Side-chain changes in a minibinder against mouse acyl-coenzyme A thioesterase 13

The target, acyl-coenzyme A thioesterase 13 from Mus musculus: MSSMTQNLREVMKVMFKVPGFDRVLEKVTLVSAAPEKLICEMKVEEQHTNKLGTLHGGLTATLVDSISTMALMCTERGAPGVSVDMNITYMSPAKIGEEIVITAHILKQGKTLAFASVDLTNKTTGKLIAQGRHTKHLGN

The starting binder, 78 residues long: MINALIYLLEELARKSDKEGRKILEKVIKLLKEMKKTGSKSEKKEIAREIIKELKNYEGDDDFKEILKEIMEIIKKLA

Backbone model:
């Protein structure tokens, strides 16, 4: 809708095509971008699941890491930084065929540290799937 | 948005050979200049220069396709 959202959507599509670990996120789409807030979505497909057919906990961690980092880079002083701490609480499963919404907020951005939260929710029911916090150091 | 492009290009530069890295580092420098300017006409000039530099990239075919998409994004910024 906004030019910020549309432009960032194109960048993210390209970013997740690059050969490497982040390609696991290629099915993620940007819904909206605003200062200090990103909303993305993804349909859970077989390649996203653990042995039980539910969203892999490692992929949830990757979503928390990558989407909060993207939210940080959308701020005026944005830089990718390096992870200091990442905490994830897994509350309910997401099954193949379900759509998830990934909502990232920049809670605070100081000189040296940035604090972010990321919620994964079921798109249809709004049920909380997982909740993450990510603290990043903004230096080199 | 420019920060995200710089982040992406830094990754491609690290994964590129010496020739490709030189081109991509030049493009990164130009993007940083584009970030600093408030002038729309200066941004258009820098965008044209970035596209010219990216066309010189002769590395990995997968990266060439990615850079073509990046060129389209840069055209929209200007």
């Amino acid at each position: 809708m906004s030019s910020m959202t549309q432009n960032l959507r194109e960048v993210m599509k390209v970013m997740f095509k690059v050969p490497g670990f982040d390609r696991v996120l290629e099915k993620v789409t940007l819904v909206s971008a605003a200062p200090e807030k990103l909303i993305c979505e993804m349909k859970v497909e077989e390649q996203h699941t653990n042995k039980l057919g539910t969203l892999h906990g490692g992929l949830t961690a990757t979503l928390v890491d990558s989407i909060s980092t993207m939210a940080l880079m959308c701020t005026e002083r944005g830089a990718p930084g390096v992870s200091v701490d990442m905490n994830i609480t897994y509350m309910s499963p997401a099954k193949i065929g379900e759509e998830i919404v990934i909502t990232a907020h920049i809670l605070k951005q100081g000189k040296t540290l940035a604090f972010a939260s990321v919620d994964l929710t079921n798109k249809t029911t709004g049920k909380l799937i997982a909740q993450g916090r990510h603290t990043k150091h903004l230096g080199n | 948005m420019i920060n995200a492009l710089i982040y992406l290009l830094e990754e491609l530069a690290r994964k590129s050979d010496k020739e490709g890295r030189k081109i991509l580092e030049k493009v990164i420098k130009l993007l940083k200049e584009m970030k600093k300017t408030g002038s729309k006409s200066e941004k258009k000039e820098i965008a044209r220069e970035i596209i010219k530099e990216l066309k010189n990239y002769e590395g990995d075919d997968d990266f060439k396709e990615i850079l073509k998409e990046i060129m389209e994004i840069i055209k929209k910024l200007a």

The site is largely nonpolar. One target helix presents Val11, Val14 and Met15, bordered by the charged Glu10 and Lys17, and leads into a loop carrying Val18 and Pro19. A second stretch of the target, from Met70 to Pro80, lies alongside. The binder meets this surface mainly with helices 1 and 4.

All structures here, and all verdicts on whether a change helps, harms or maintains binding, come from computation rather than measurement. Each trial alters binder residues in the running best, initially the starting design, and its changes carry forward only where stated.

Trial 1. Problem: Tyr7 to Trp changes a helix 1 residue lying against target Met15, Met73 and Pro80. In helix 4, Ile66 to Trp alters a contact with target Val14 and Val18, and Ile73 to Lys one with target Glu10 and Val11. How does the design fare? Solution: It ranks far lower. No reliable bound arrangement emerges, so contacts cannot show which change is responsible.

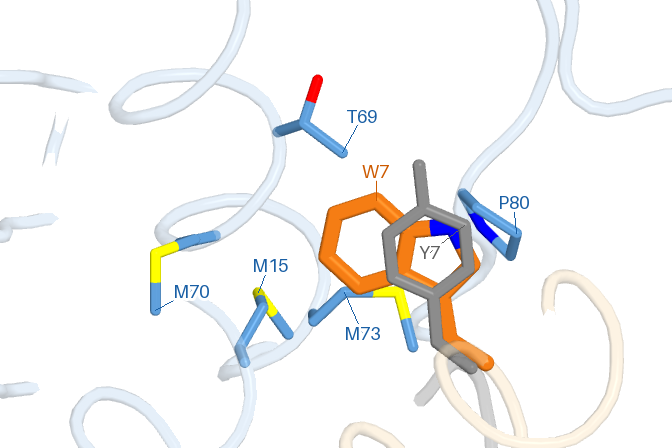
Tyr7 to Trp, with the old side chain gray, the new one orange, and target Met15, Thr69, Met70, Met73 and Pro80 blue. Here and below, any dashes link polar atoms that lie close in one sampled model; the description keeps to bonds found in a majority of the models.

Trial 2. Problem: What follows from Met1 to Thr, Leu8 to Phe and Lys15 to His? Met1, at the chain's tip, touches target Asn7 and Val11. In helix 1, Leu8 meets target Val14 and Met15, and Lys15 hydrogen-bonds to the backbone of target Pro19. Solution: The set is predicted to weaken binding greatly. Phe8 adds target Val18, but Thr1 loses target Val11, His15 has no lasting partner, and neighboring contacts shift. The losses may outweigh the ring's extra reach.

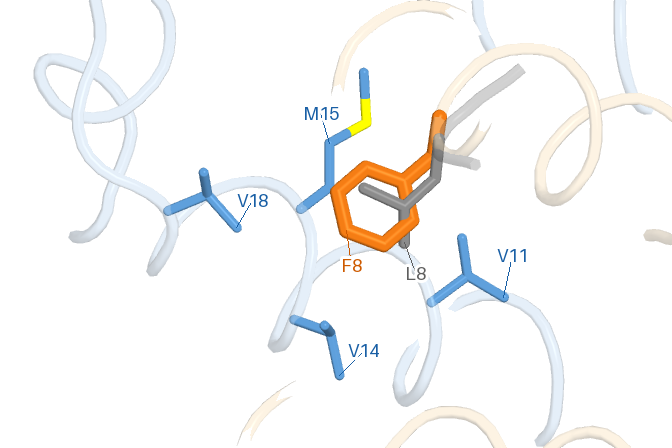
Leu8 to Phe, beside target Val11, Val14, Met15 and Val18.

Trial 3. Problem: Early in helix 1, Asn3 hydrogen-bonds to the target backbone at Met73 and Gly78, while Ala4 only grazes target Leu8, Val11, Met15, Met70 and Met73. Loop residue Asp60 has no steady partner. What do Asn3 to Gly, Ala4 to Pro and Asp60 to Thr do? Solution: The design ranks higher and becomes the running best. Pro4 settles against target Leu8, Met70 and Met73, Gly3 gives up the hydrogen bonds, and Thr60 stays off the target. Proline's rigid, nonpolar ring may suit both this patch and the start of a helix, though its effect is not isolated.

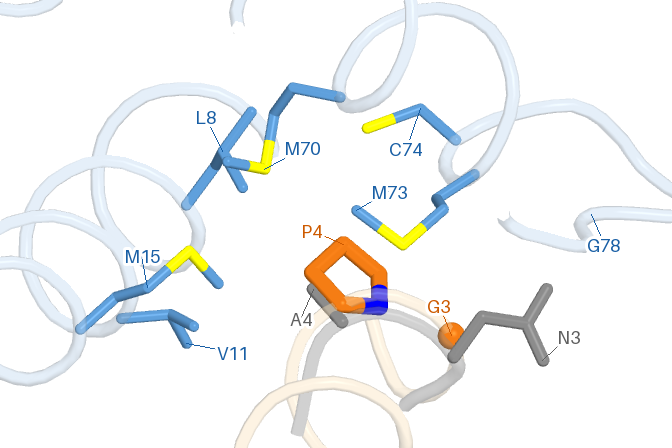
Ala4 to Pro and Asn3 to Gly, near target Leu8, Met70, Met73 and Gly78.

Trial 4. Problem: Pro4 rests on target Leu8, Met70 and Met73, Leu5 brushes target Val11, and Ile70 in helix 4 meets target Val14. How do Pro4 to Met, Leu5 to Trp and Ile70 to Tyr compare? Solution: They are computed to be strongly unfavorable. Met4 and Trp5 reach more target residues, but binder Tyr70 and Glu69 lose their hold on target Val14, and binder Ile73 leaves target Val11. The added bulk may displace helix 4.

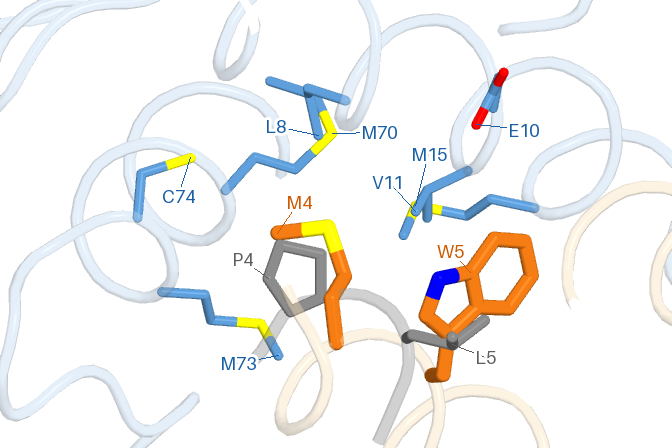
Pro4 to Met and Leu5 to Trp, near target Leu8, Glu10, Val11, Met70 and Met73.

Trial 5. Problem: Arg14 to Ala in helix 1, Ile51 to Val in helix 3 and Glu58 to Gln in a loop replace residues with no lasting target contact. Does the ranking move? Solution: It stays about level. The replacements also sit off the target, which may explain the indifference despite small contact shifts elsewhere.

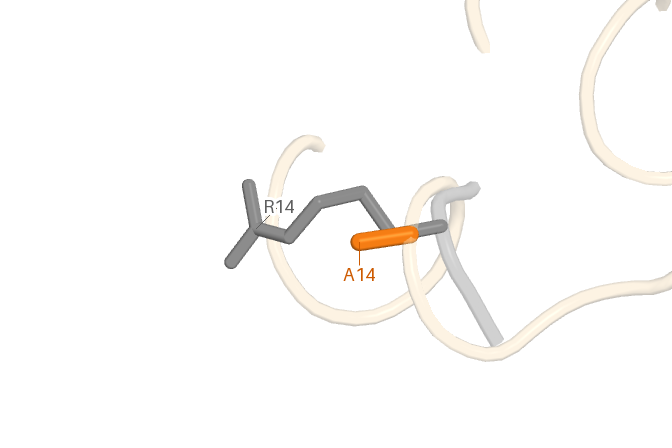
Arg14 to Ala, with no target residue near enough to draw.

Trial 6. Problem: Leu9 in helix 1 and Glu25 in helix 2 lack steady target partners, and Phe63 in helix 4 now only skims target Pro19. What comes of Leu9 to His, Glu25 to Leu and Phe63 to Ile? Solution: They are predicted to strengthen binding, and all three carry forward. None of the new residues holds the target, so the contacts leave this gain unexplained.

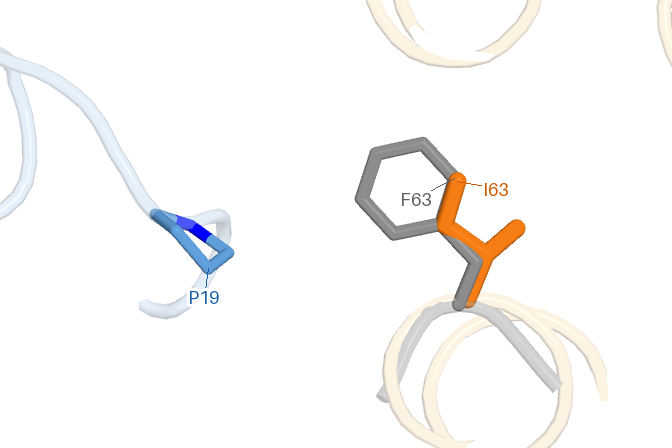
Phe63 to Ile, beside target Pro19.

Trial 7. Problem: Glu11 to Gln changes a helix 1 residue leaning on target Val18. Lys29 to Glu in helix 2 and Lys75 to Arg in helix 4 lie outside the interface. What is the effect? Solution: Predicted binding is essentially unchanged. Gln11 lets go of target Val18, suggesting that this particular contact contributes little.

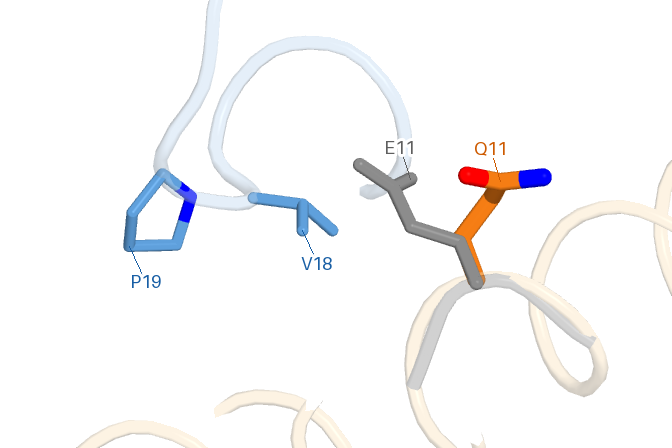
Glu11 to Gln, with target Val18 and Pro19.

Trial 8. Problem: Ile66 now touches only target Val18, while Lys29 and helix 3 residue Lys55 have no steady partners. How do Lys29 to Glu, Lys55 to Arg and Ile66 to Leu fare? Solution: They are computed to be favorable and join the running best. Leu66 spans target Val14, Lys17 and Val18, while the other two remain out of contact. Leucine branches farther from the backbone than isoleucine and may fit this surface better, although it is not tested alone.

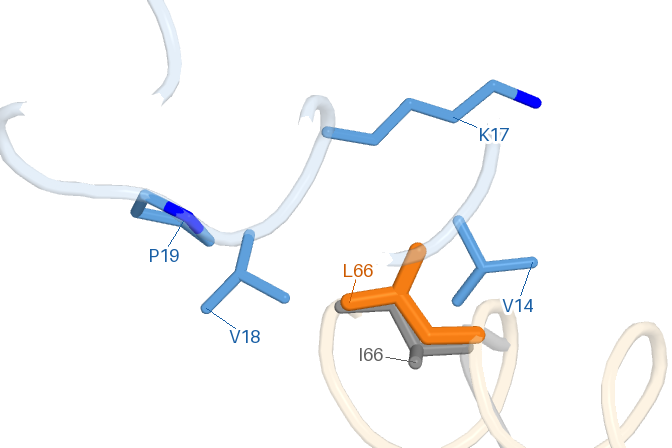
Ile66 to Leu, with target Val14, Lys17, Val18 and Pro19.

Trial 9. Problem: Pro4 now meets target Leu8, Met70, Met73 and Cys74. Lys15 lies along target Val18 and bonds to target Pro19, and Ile73 covers target Glu10 and Val11. What happens with Pro4 to Phe, Lys15 to Leu and Ile73 to Tyr? Solution: The design ranks much lower and cannot be placed on the target with confidence. Crowding by two rings is one possible cause, and leucine's inability to form a side-chain hydrogen bond is another.

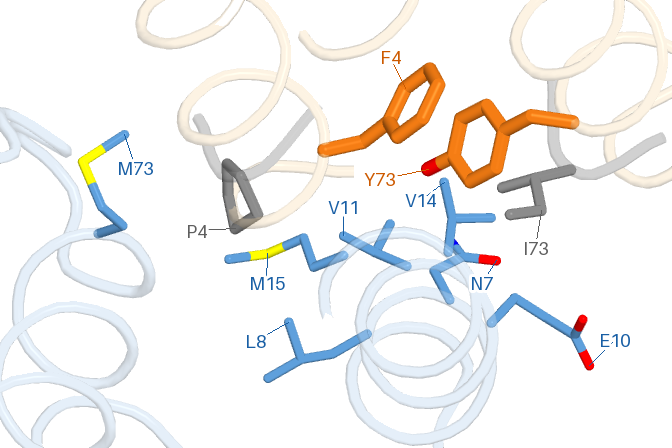
Pro4 to Phe and Ile73 to Tyr, near target Leu8, Glu10, Val11 and Met73.

Trial 10. Problem: Pro4 to Ala alters the contact with the target's Met70 patch, Glu11 to Met that with target Val18, and Leu66 to Met that with target Val14, Lys17 and Val18. Where does this rank? Solution: It ranks lower. Ala4 makes only glancing contact, Met66 loses target Lys17, and binder Met1 leaves target Val11, although Met11 adds target Met15. Looser packing is a plausible cause.

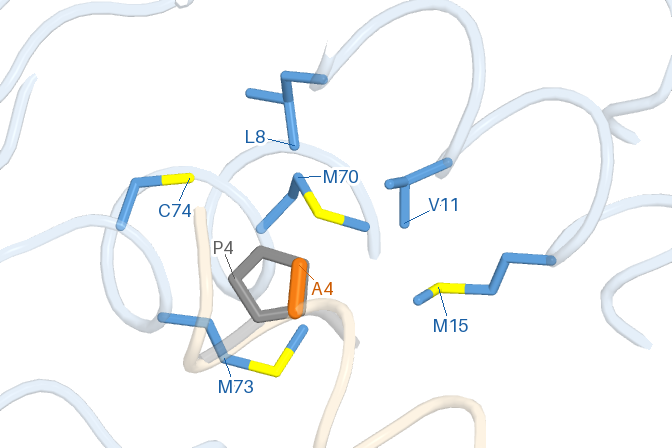
Pro4 to Ala, facing target Leu8, Met70, Met73 and Cys74.

Trial 11. Problem: Pro4 occupies the target's Met70 patch, Lys15 holds target Val18 and Pro19, and Lys76 in helix 4 forms a salt bridge with target Glu10. What do Pro4 to Trp, Lys15 to Tyr and Lys76 to Arg bring? Solution: The ranking hardly moves. Trp4 extends to target Val11, Met12, Met15 and Leu38 and hydrogen-bonds to the backbone of target Met70. Tyr15 retains the bond to target Pro19, and Arg76 keeps the bridge while bonding to target Asn7. The patch apparently admits a large ring, yet the extra contacts bring no net predicted gain.

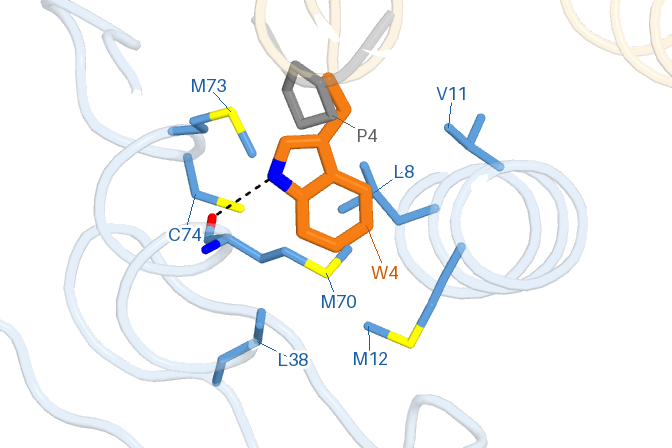
Pro4 to Trp, among target Leu8, Met12, Leu38, Met70 and Met73.

Trial 12. Problem: Met1 touches target Asn7 and Val11, Leu5 also meets target Val11, and Leu66 spans target Val14, Lys17 and Val18. What results from Met1 to Val, Leu5 to Tyr and Leu66 to Phe? Solution: The changes are predicted to weaken binding. Val1 moves to target Met4 and Cys74, Tyr5 stays on target Val11, and Phe66 adds target Pro19. The shifted tip or a poorer fit of flat rings could be responsible, but the contacts do not decide it.

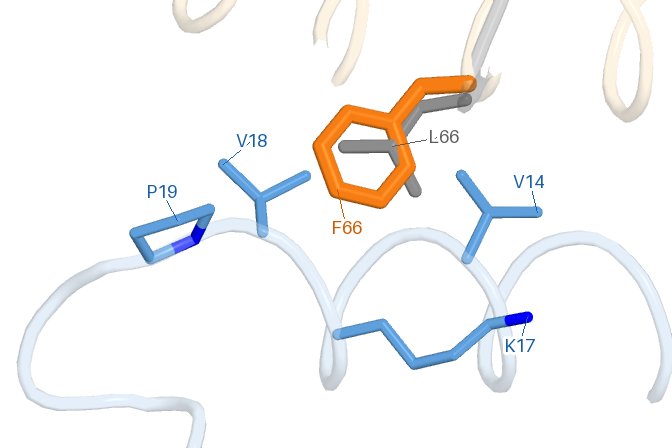
Leu66 to Phe, beside target Val14, Lys17, Val18 and Pro19.

Trial 13. Problem: Pro4 to Leu acts at the target's Met70 patch, and Leu66 to Asn at target Val14, Lys17 and Val18. Leu77 to Tyr replaces a residue late in helix 4 that grazes target Asn7. What is the verdict? Solution: The set is computed to be highly unfavorable. Leu4 trades target Cys74 for Met15, Asn66 keeps only target Val14, and Tyr77 finds no stable partner. A short polar amide probably suits the target valines poorly, though the other changes may share the cost.

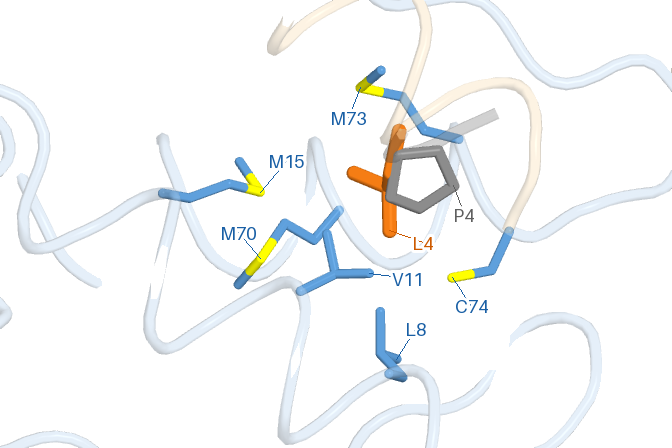
Pro4 to Leu, with target Leu8, Met15, Met70, Met73 and Cys74.

Trial 14. Problem: Pro4 sits on the target's Met70 patch, Lys15 engages target Val18 and Pro19, and Asp62 in helix 4 brushes that same proline. How do Pro4 to Trp, Lys15 to Ile and Asp62 to Phe perform? Solution: The design ranks lower. Trp4 packs broadly again, and both Ile15 and Phe62 touch target Pro19, but the hydrogen bond to its backbone disappears. Since Trp4 is tolerated in trial 11, suspicion falls on that lost bond or on Phe62.

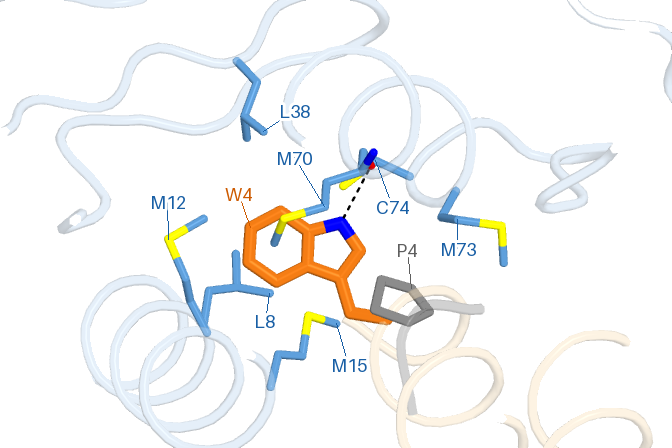
Pro4 to Trp, near target Met12, Met15, Leu38, Met70 and Cys74.

Trial 15. Problem: Lys35 in helix 2 skims target Glu76 and Gly78, while His9 and helix 4 residue Ile74 make no steady contact. What follows His9 to Leu, Lys35 to Gly and Ile74 to Val? Solution: The set is computed to be roughly neutral, and none of the new residues engages the target. Binder Leu77 gains target Asn7, while binder Leu66 loses target Val18 and binder Lys76 loses its salt bridge. These shifts may be minor or may offset one another.

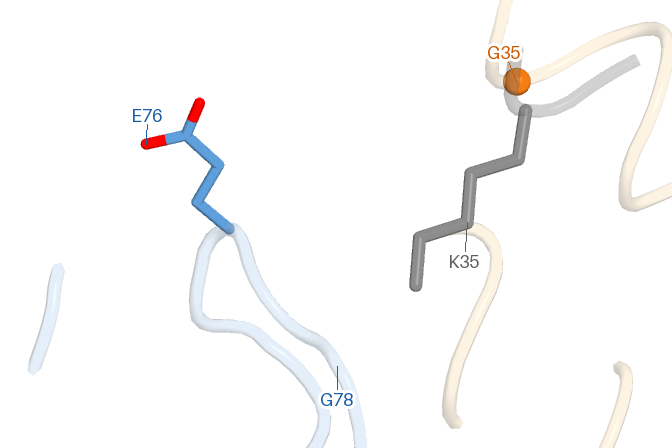
Lys35 to Gly, beside target Glu76 and Gly78.

Trial 16. Problem: Lys15 holds target Val18 and Pro19, Lys35 grazes target Glu76 and Gly78, and Ile73 covers target Glu10 and Val11. What about Lys15 to Tyr, Lys35 to Gln and Ile73 to Lys? Solution: They are predicted to weaken binding sharply. Lys73 bonds to target Asn7, pairs with target Glu10 and still touches target Val11, but binder Met1 and Leu5 both leave that valine. Tyr15 lacks the backbone bond here, and Gln35 remains peripheral. A charge at position 73 may disturb nonpolar packing, consistent with trial 1, though neither trial isolates it.

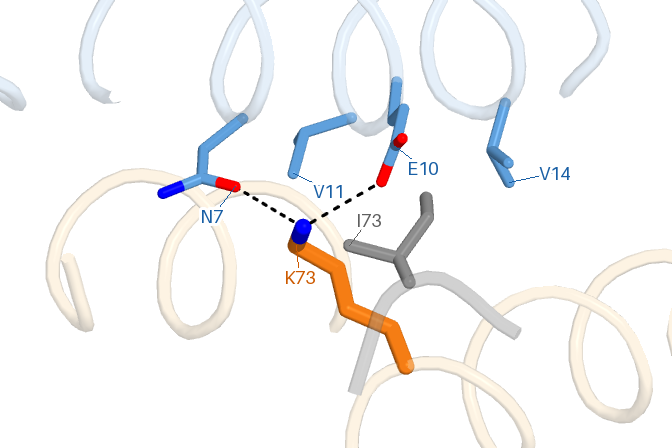
Ile73 to Lys, with target Asn7, Glu10, Val11 and Val14.

Trial 17. Problem: Glu11 leans on target Val18, Leu66 on target Val14, Lys17 and Val18, and Asn56 in helix 3 lies off the interface. How do Glu11 to Met, Asn56 to Lys and Leu66 to Met rank? Solution: They come out about even with the running best. Met11 adds target Met15, Met66 loses target Lys17, and Lys56 stays out of contact. Trial 10 contains the same two methionines, so its decline probably stems from Pro4 to Ala.

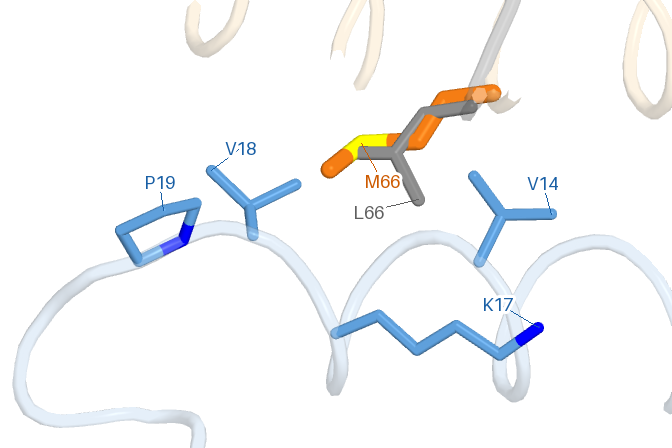
Leu66 to Met, facing target Val14, Lys17, Val18 and Pro19.

Trial 18. Problem: Pro4 to Ala restores the starting residue at the target's Met70 patch, as Leu66 to Ile does at target Val14, Lys17 and Val18. Glu45 to Arg changes a helix 3 residue outside the interface. What is the outcome? Solution: The combination is computed to be unfavorable. Ala4 merely brushes the patch, Ile66 keeps only target Val18, and Arg45 has no partner. Binder Lys15 also slips off target Val18. Thinner packing at both ends of the site is the likely reason.

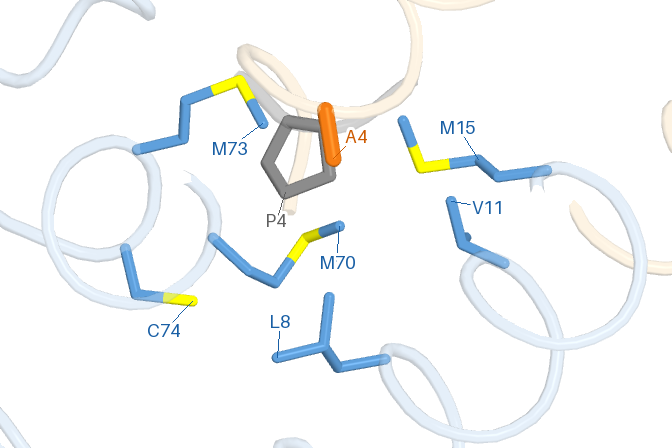
Pro4 to Ala, near target Leu8, Val11, Met15, Met70 and Met73.

Trial 19. Problem: Glu11 touches target Val18, Thr60 has no steady contact, and Lys76 pairs with target Glu10. What do Glu11 to Met, Thr60 to Ser and Lys76 to Arg do? Solution: Predicted binding stays much the same. Met11 adds target Met15, Ser60 remains unengaged, and Arg76 keeps the salt bridge while bonding to target Asn7. Extra contacts at these positions seem to matter little.

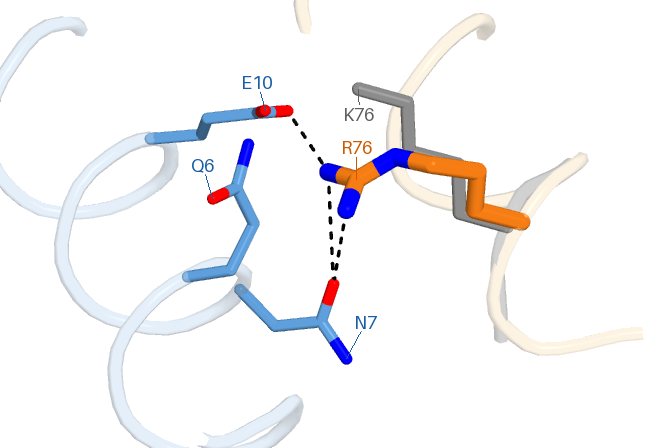
Lys76 to Arg, beside target Gln6, Asn7 and Glu10.

The overall best is the design from trial 8, which carries the changes of trials 3, 6 and 8. It ranks far higher than the start, and its interface is predicted with confidence.

Its sequence: MIGPLIYLHEELARKSDKEGRKILLKVIELLKEMKKTGSKSEKKEIAREIIKELRNYEGTDDIKELLKEIMEIIKKLA

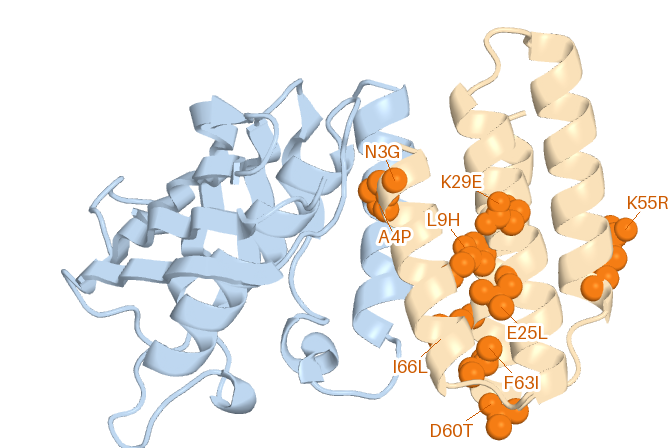
The whole final complex, with the target pale blue, the binder pale orange, and side chains that differ from the start as orange spheres.

For this target, the predictions favor closely fitted nonpolar side chains on two binder helices. In helix 1, they favor proline at position 4, against target Leu8, Met70, Met73 and Cys74. Alanine appears too small there, and no design with a larger residue ranks higher, although tryptophan is tolerated in one combination. Binder Met1, Leu5, Tyr7, Leu8 and Leu12 cover the target strip formed by Val11, Val14, Met15 and Val18. Position 15 seems best served by a residue such as lysine that hydrogen-bonds to the backbone of target Pro19.

In helix 4, the predictions favor leucine at position 66, with methionine tolerated, and isoleucines at 70 and 73 over target Val14 and Val11. Charges fit at the border, where binder Glu69 pairs with target Lys17 and a lysine or arginine at 76 pairs with target Glu10, though the latter bridge appears dispensable.

The computed results argue against lysine at 73, asparagine at 66, aromatic rings at 66, 70 or 73, and a shorter residue at position 1, with the caution that each is tested only alongside other changes. Added contacts alone do not predict stronger binding, especially when existing packing on the target's valines is lost.